Designing a nanobody against Meloidogyne L-dopachrome isomerase

The surface this nanobody covers on its target, L-dopachrome isomerase from Meloidogyne, is formed by parts of two helices and the loops beside them. It mixes charged side chains with nonpolar patches and exposed backbone. All structures and binding outcomes here are computed predictions, and none comes from an experiment.

Target sequence: MPILQVFTNIASKSIPSEFSKAAKIIANLTGKKEASVMVLVNAGNVGCFGGSTDPFIYAELQSIGGFTDPNKVTGEMTKLFTEHFGVPGSRVYMKLTGPDANQIACDGKLKG

Starting binder sequence: QVQLQESGGGLVQAGGSLRLSCAASGTKYRIILKGWYRQAPGKEREFVAAIDSYGSTAYADSVKGRFTISRDNAKNTVYLQMNSLKPEDTAVYYCAVKTLDSRTMVIDTYWGQGTQVTVSS

A model of the two together, with the target as the first chain:
């Protein structure tokens, strides 16, 4: 059950409709099924980073049990953001988290 | 609105080199990303290389170590140096730029007409 949340100051109309490819990439990077991947893009935020209103991304990716290779995960995800959003990698910040299964619920039931 | 003029394509023997150029003009908006994509017959257009406004570069795995992207900001031009070319590199190469309208935070993508690169074995 990976969840990607993306927060950006990019206008919502500029978010590619085909960002669904992110779910397949996340499934491959986490070893989880694509059907279990959630991707949420929060666009149109007001904000700045490093004293600049140039485009930026803050992303959180969580997956139960964490990540075998977090450096690979961040590298591949940053390439994805640069390719699809045009945001420089230096303006992409990611937080990776590995919650316990007993901290995640679906259909009112804990995964653990 | 944005005019992209590619040059430098052609026919080359395997192991050879080519240098692509792309000059951008006709925009009042800031260019935040310049890049190269390619499309072989019957395949989807794929990413090759990009350089952002901060000078950071990214490459497709298939071209790392062989291709180098660079830019001349004064001429608003991006270059792709392609070394150790393989028949698999045969494709139409497209220049692309992304612009930012800082008033609206809208990013637009503009494409060149493409230049043919053919690598013979």
């Amino acid at each position: 059950m990976p969840i990607l949340q993306v927060f950006t100051n990019i206008a919502s109309k500029s978010i590619p409709s085909e960002f669904s490819k992110a779910a397949k990439i996340i499934a491959n990077l986490t070893g989880k099924k694509e059907a279990s991947v959630m991707v949420l893009v929060n666009a149109g935020n007001v904000g700045c980073f490093g004293g600049s209103t140039d485009p930026f991304i803050y992303a959180e990716l969580q997956s139960i049990g964490g990540f075998t290779d977090p450096n690979k995960v961040t590298g591949e995800m940053t390439k994805l953001f640069t390719e699809h959003f045009g945001v420089p990698g230096s303006r992409v910040y990611m937080k990776l988290t590995g919650p316990d299964a007993n901290q995640i619920a679906c259909d009112g039931k804990l995964k653990g | 609105q944005v005019q992209l003029q590619e040059s430098g394509g052609g026919l080359v023997q395997a192991g050879g080199s080519l240098r692509l150029s792309c000059a951008a003009s006709g925009t009042k908006y800031r260019i935040i990303l310049k890049g190269w994509y390619r499309q072989a017959p019957g395949k989807e257009r794929e990413f090759v290389a990009a350089i952002d406004s901060y000078g950071s570069t990214a490459y497709a795995d298939s071209v790392k170590g062989r291709f180098t992207i660079s830019r001349d900001n004064a001429k608003n031009t991006v270059y792709l140096q392609m070394n150790s070319l393989k028949p698999e590199d045969t494709a139409v190469y497209y220049c692309a730029v992304k612009t930012l309208d800082s008033r609206t935070m809208v990013i637009d993508t503009y494409w060149g007409q493409g230049t043919q690169v053919t690598v013979s074995s």

Residues are numbered sequentially along each chain, not by an antibody scheme. In the starting model, the binder's three binding loops share the surface: CDR1 reaches target D54, CDR2 meets target D54, P88 and R91, and CDR3 lies along target N9 to S14, P55 and G86. The framework also touches the target helix bearing K79 and E83. Each step makes one edit to the best design so far.

Step 1. Y59→L changes a CDR2 tyrosine that only grazes target K79. Which is predicted to bind more strongly, the variant or the starting design? Result: Neither; they look equivalent. Leucine grazes the same lysine, so this position probably lies too near the edge for the ring to matter. The binder keeps Y59.

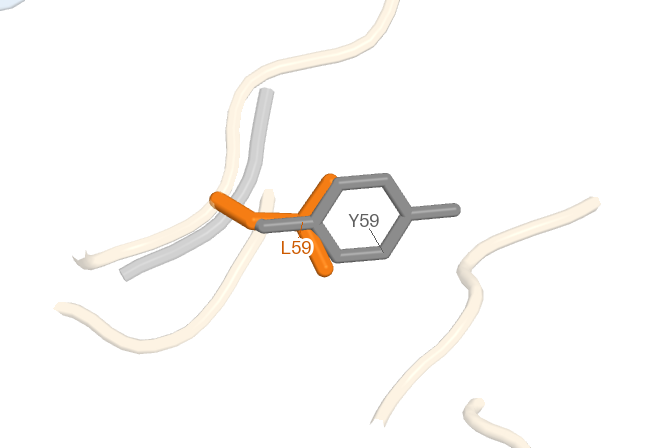
Y59→L is shown with the old side chain in gray and the new in orange; target residues, blue in close-ups, are too distant to be drawn here. Here and below, any dashes link polar atoms that lie close in one sampled model; the text goes by what most predictions agree on, which may be fewer bonds.

Step 2. L33→Y replaces a CDR1 leucine in faint contact with target T82 and G86. True or false: the edit weakens predicted binding? Result: False, the binder is predicted to be stronger. Tyrosine packs against both residues, while binder K98 gains a hydrogen bond to the backbone of target E83 and contact with target F85. The larger ring probably fills space that leucine leaves open. Y33 joins the best design so far.

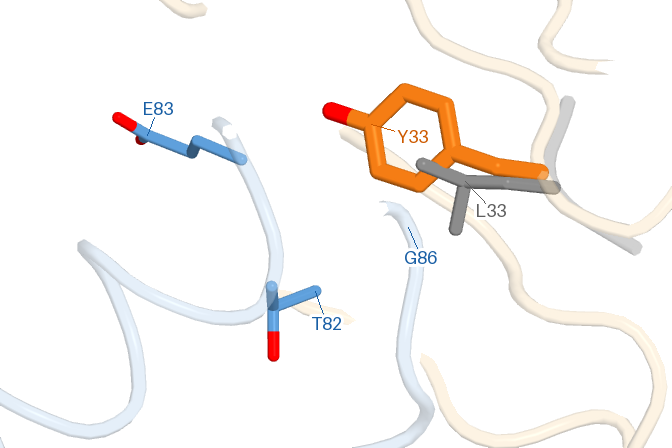
L33→Y is shown beside target T82, E83 and G86.

Step 3. K98→R alters the CDR3 lysine that hydrogen-bonds to the backbone of target E83 and rests on target F85 and G86. True or false: this would cost some predicted binding? Result: True, modelled binding drops. Arginine bonds to the backbone of target T82 as well as E83, but leaves F85. Binder Y33 also loses target G86, and binder Y54 loses target P88. The charge is unchanged, so the bulkier tip may be unsettling its neighbors. K98 stays.

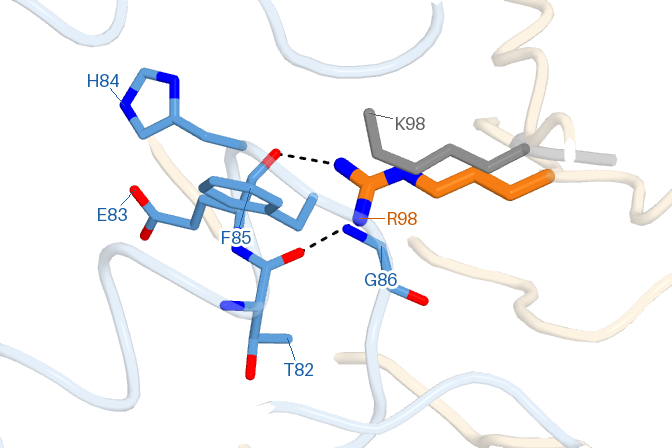
K98→R is shown with target T82 through G86.

Step 4. Y33→T puts a small polar residue in place of the CDR1 ring lying against target T82 and G86. Can you order it without expecting to lose binding? Result: No, binding is predicted to fall. Threonine hydrogen-bonds to the backbone of target G86, but the ring's packing disappears, as does the bond from binder K98 to target E83. The new bond apparently cannot repay those losses. Y33 stays.

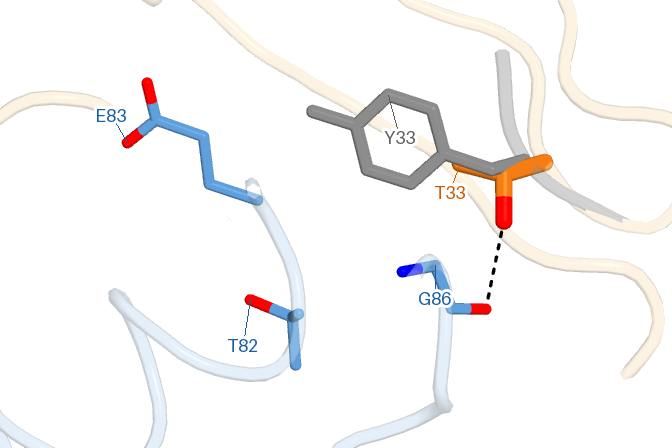
Y33→T is shown beside target T82, E83 and G86.

Step 5. I107→T changes a CDR3 isoleucine that packs against target I10 and uses its own backbone to hydrogen-bond to target S14. Is it a predicted help, a hindrance, or neither? Result: Neither, really. Threonine loses the packing but keeps the bond, which needs no particular side chain. Binder I32 gains contact with target G86, and binder D52 bonds to the backbone of target G89, perhaps compensating. I107 is retained.

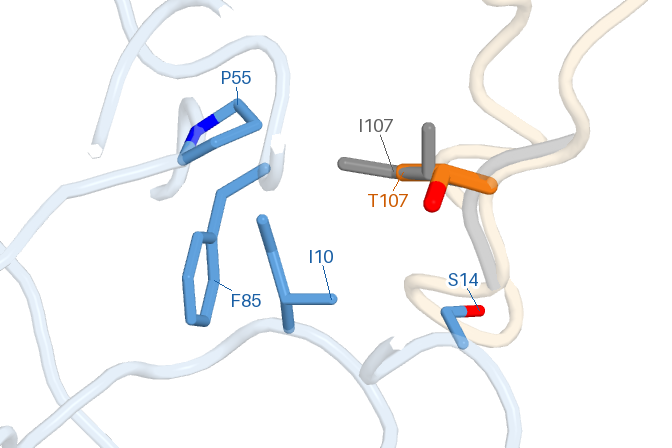
I107→T is shown among target I10, S14, P55 and F85.

Step 6. I32→F enlarges a CDR1 residue that just brushes target F85 and G86. Is this variant predicted to be the better binder? Result: No, it is predicted to be worse. The ring reaches target P55, and binder Y54 and I107 gain packing on target D54 and P55, respectively. However, target E83 loses its contact with binder F47 and its hydrogen bond from binder K98. The extra bulk may tip the binder toward the loop at the helix's expense. I32 stays.

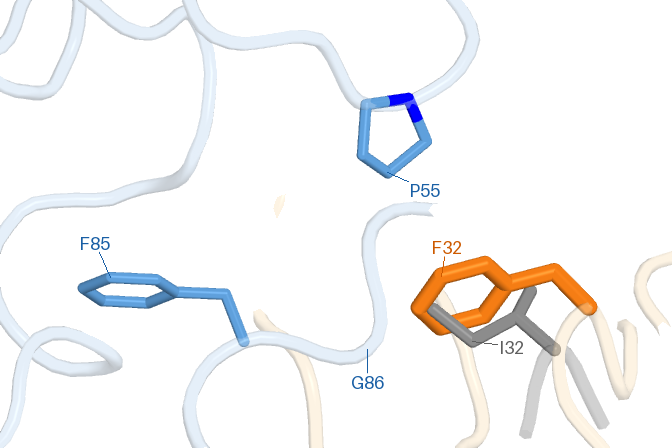
I32→F is shown with target P55, F85 and G86.

Step 7. R30→K shortens the CDR1 side chain that forms a salt bridge with target D54. Which ranks higher in predicted binding, the variant or the best design so far? Result: Neither; they come out about level. Lysine scarcely reaches the aspartate, and binder F47 loses contact with target E83. The salt bridge seems to add little, as is common where water competes for the charges. R30 remains.

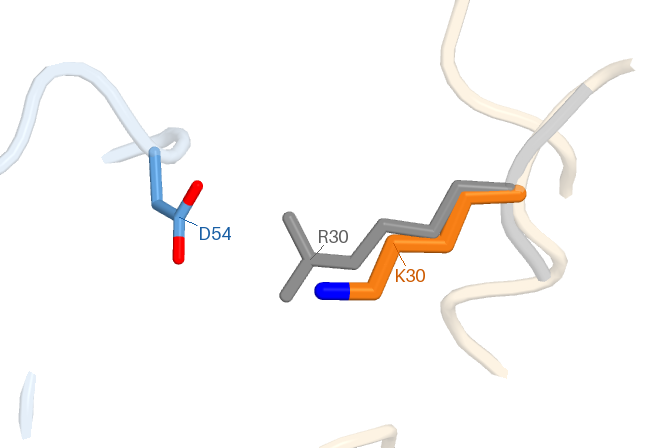
R30→K is shown next to target D54.

Step 8. L100→K puts a charged residue where a CDR3 leucine rests on target P55. True or false: the edit makes a weaker binder in the model? Result: True, it is predicted to be far weaker. The variant cannot be placed reliably on the target, so its contacts are unknown. A plausible explanation is that proline's nonpolar ring suits leucine, whereas lysine's charge is costly to pull out of water. L100 stays.

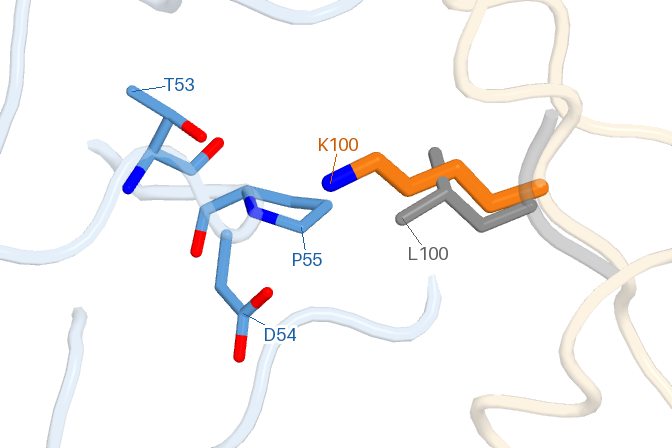
L100→K is laid onto the earlier design's pose, with target T53, D54 and P55.

Step 9. M105→Y replaces a CDR3 methionine that touches target N9, I10 and P55 and shares a backbone-to-backbone hydrogen bond with target A11. True or false: some predicted binding would be lost? Result: False; modelled binding is retained. Tyrosine preserves these contacts, packs against target T53 and hydrogen-bonds to its side chain and backbone. The added bonds may simply replace ones to water, leaving no clear gain. The binder keeps M105.

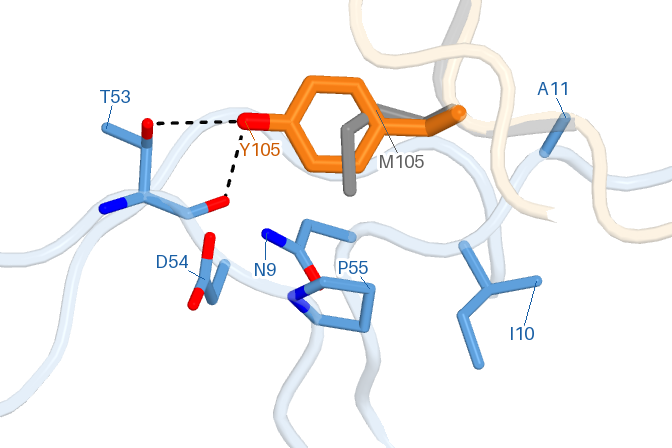
M105→Y is shown with target N9 to A11 and T53 to P55.

Step 10. A58→L extends a CDR2 alanine that has no consistent contact with the target. Could you order this one and expect to avoid a loss? Result: Yes, binding is predicted to improve. Leucine settles against target K79 and T82, probably bridging a gap to the lysine's hydrocarbon stem and the threonine's methyl group. Even polar residues offer nonpolar surface. L58 is carried forward alongside Y33.

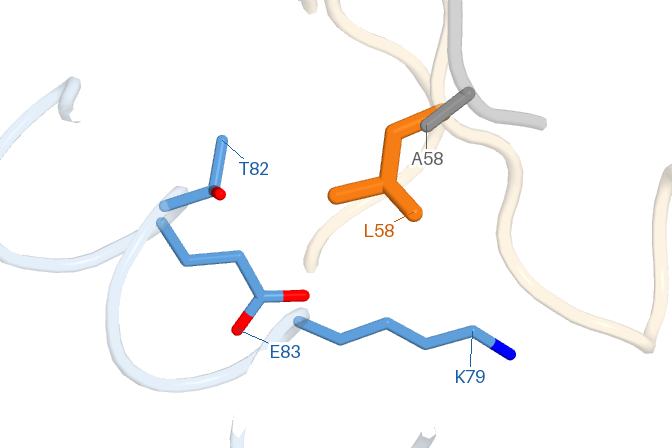
A58→L is shown beside target K79, T82 and E83.

Step 11. D52→T removes the charge from a CDR2 position that sits against target P88. What is your verdict on predicted binding: help, hindrance, or neither? Result: A help, according to the prediction. Threonine touches the same proline, so the contacts do not explain the gain. A neutral side chain may be easier to bury there than a carboxylate. T52 enters the best design so far.

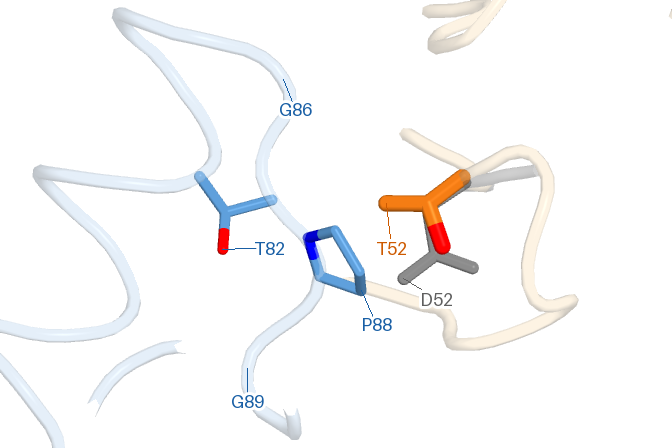
D52→T is shown with target T82, G86, P88 and G89.

Step 12. L58→H swaps the CDR2 leucine lying on target K79 and T82 for a polar ring. Does the prediction make this variant the better binder? Result: No, it is predicted to bind less well. Histidine keeps target T82 but loses K79, although binder K98 gains contact with target G86. The ring probably matches the lysine's stem less well than leucine does. L58 stays.

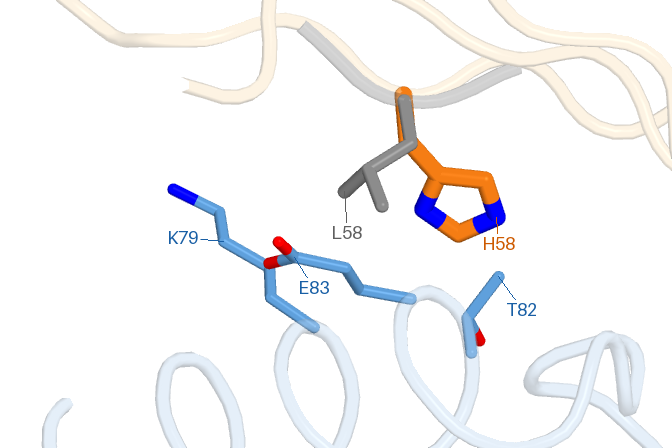
L58→H is shown beside target K79, T82 and E83.

Step 13. V106→E introduces an acid where a CDR3 valine leans on target K13. Ranked against the best design so far, where does its predicted binding fall? Result: The two look equivalent. Glutamate packs against target A11 and K13 and forms a salt bridge with the lysine. The cost of shedding water may cancel that attraction. V106 remains.

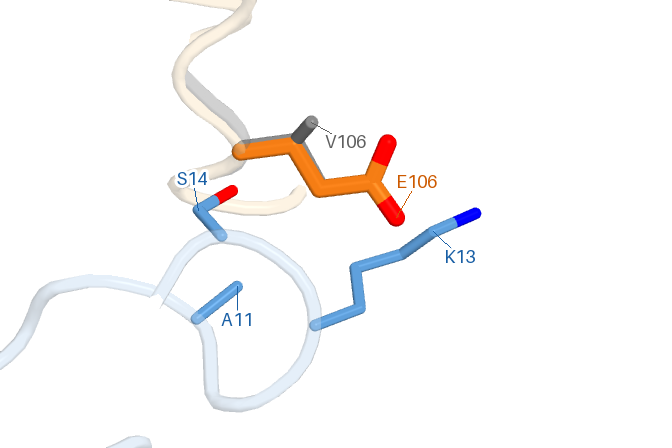
V106→E is shown with target A11, K13 and S14.

Step 14. L58→R brings a long, positive side chain to the CDR2 position where leucine contacts target K79 and T82. True or false: predicted binding weakens? Result: True, the variant is modelled as weaker. Arginine keeps both contacts and adds a salt bridge to target E83, and binder K98 gains contact with target G86, so contacts alone do not account for the drop. A positive charge beside target K79 may be costly. Together with histidine's result, this suggests a preference for nonpolar packing. L58 stays.

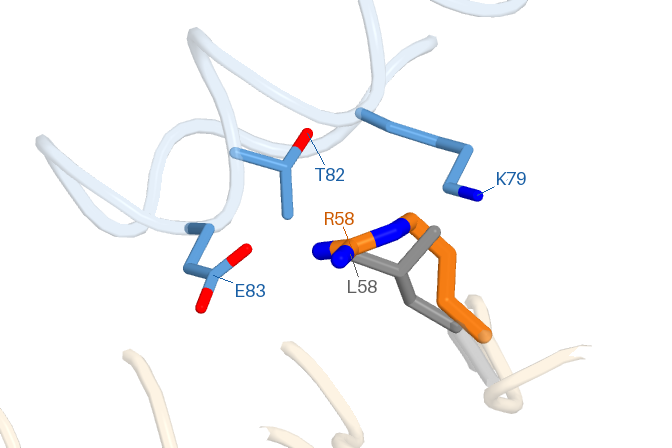
L58→R is shown beside target K79, T82 and E83.

Step 15. I107→Y places an aromatic ring in CDR3, where isoleucine touches target I10 and bonds through its backbone to target S14. True or false: the edit is expected to cost binding? Result: True, and the predicted loss is large. No dependable bound arrangement emerges, so there are no new contacts to read. Since the smaller, polar threonine is tolerated, crowding is a likelier cause than the hydroxyl group. I107 stays.

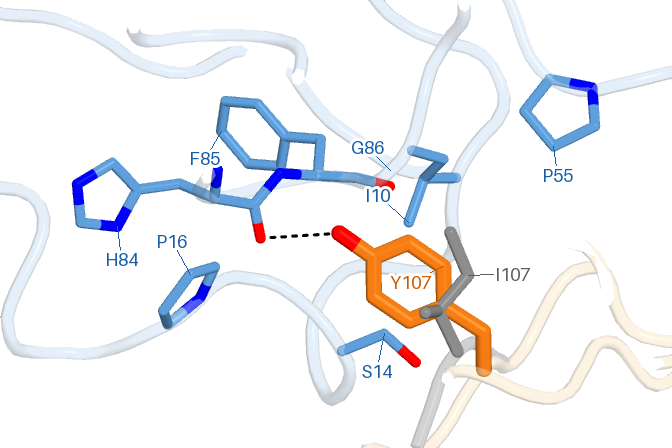
I107→Y is shown among target I10, S14, P16, P55 and H84 to G86.

Step 16. I107→L moves the branch point of that CDR3 isoleucine, with its packing on target I10 and backbone bond to target S14. Can you order it without expecting weaker binding? Result: Yes, predicted binding holds steady. Leucine keeps the bond and trades target I10 for F85, which binder K98 no longer packs against. The site appears to accept several shapes of modest size. I107 is retained.

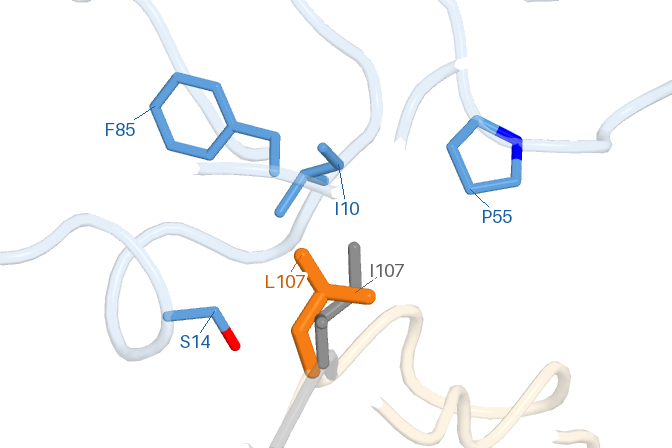
I107→L is shown among target I10, S14, P55 and F85.

The best design overall carries L33→Y, D52→T and A58→L. It is predicted to bind far better than the starting design, with moderate confidence in the modelled interface.

Final binder sequence: QVQLQESGGGLVQAGGSLRLSCAASGTKYRIIYKGWYRQAPGKEREFVAAITSYGSTLYADSVKGRFTISRDNAKNTVYLQMNSLKPEDTAVYYCAVKTLDSRTMVIDTYWGQGTQVTVSS

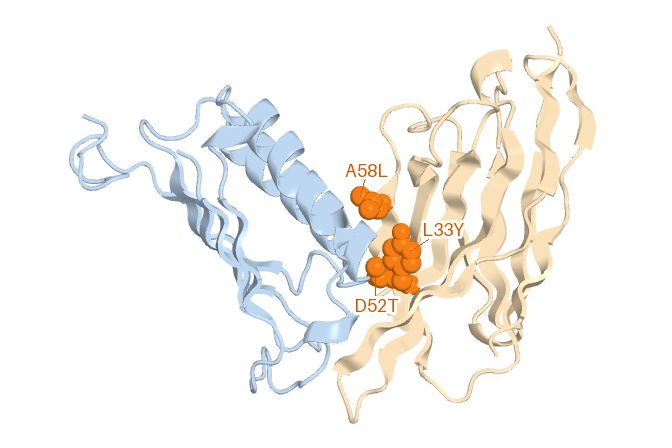
The final complex shows the target in pale blue and the binder in pale orange, with the side chains from L33→Y, D52→T and A58→L as orange spheres.

Against this target, the predictions favor well-fitted, uncharged packing from target K79 to P88. On the binder, that means an aromatic ring at 33, a nonpolar leucine at 58, and threonine over aspartate at 52. Lysine is favored over arginine at binder position 98, where it bonds to the backbone of target E83 and H84 in the final model. Binder F47 and Y54 also contact the target, though no edit tests them.

Along the rest of CDR3, the predictions favor a nonpolar residue at 100 over target P55. Binder positions 105 and 107 supply backbone hydrogen bonds and allow some variety: methionine or tyrosine at 105, and isoleucine, leucine or threonine at 107. The predictions argue most strongly against lysine at 100 and tyrosine at 107, and also against phenylalanine at 32, threonine at 33, and histidine or arginine at 58. On this surface, they favor a side chain that fits over one that merely adds a hydrogen bond or salt bridge.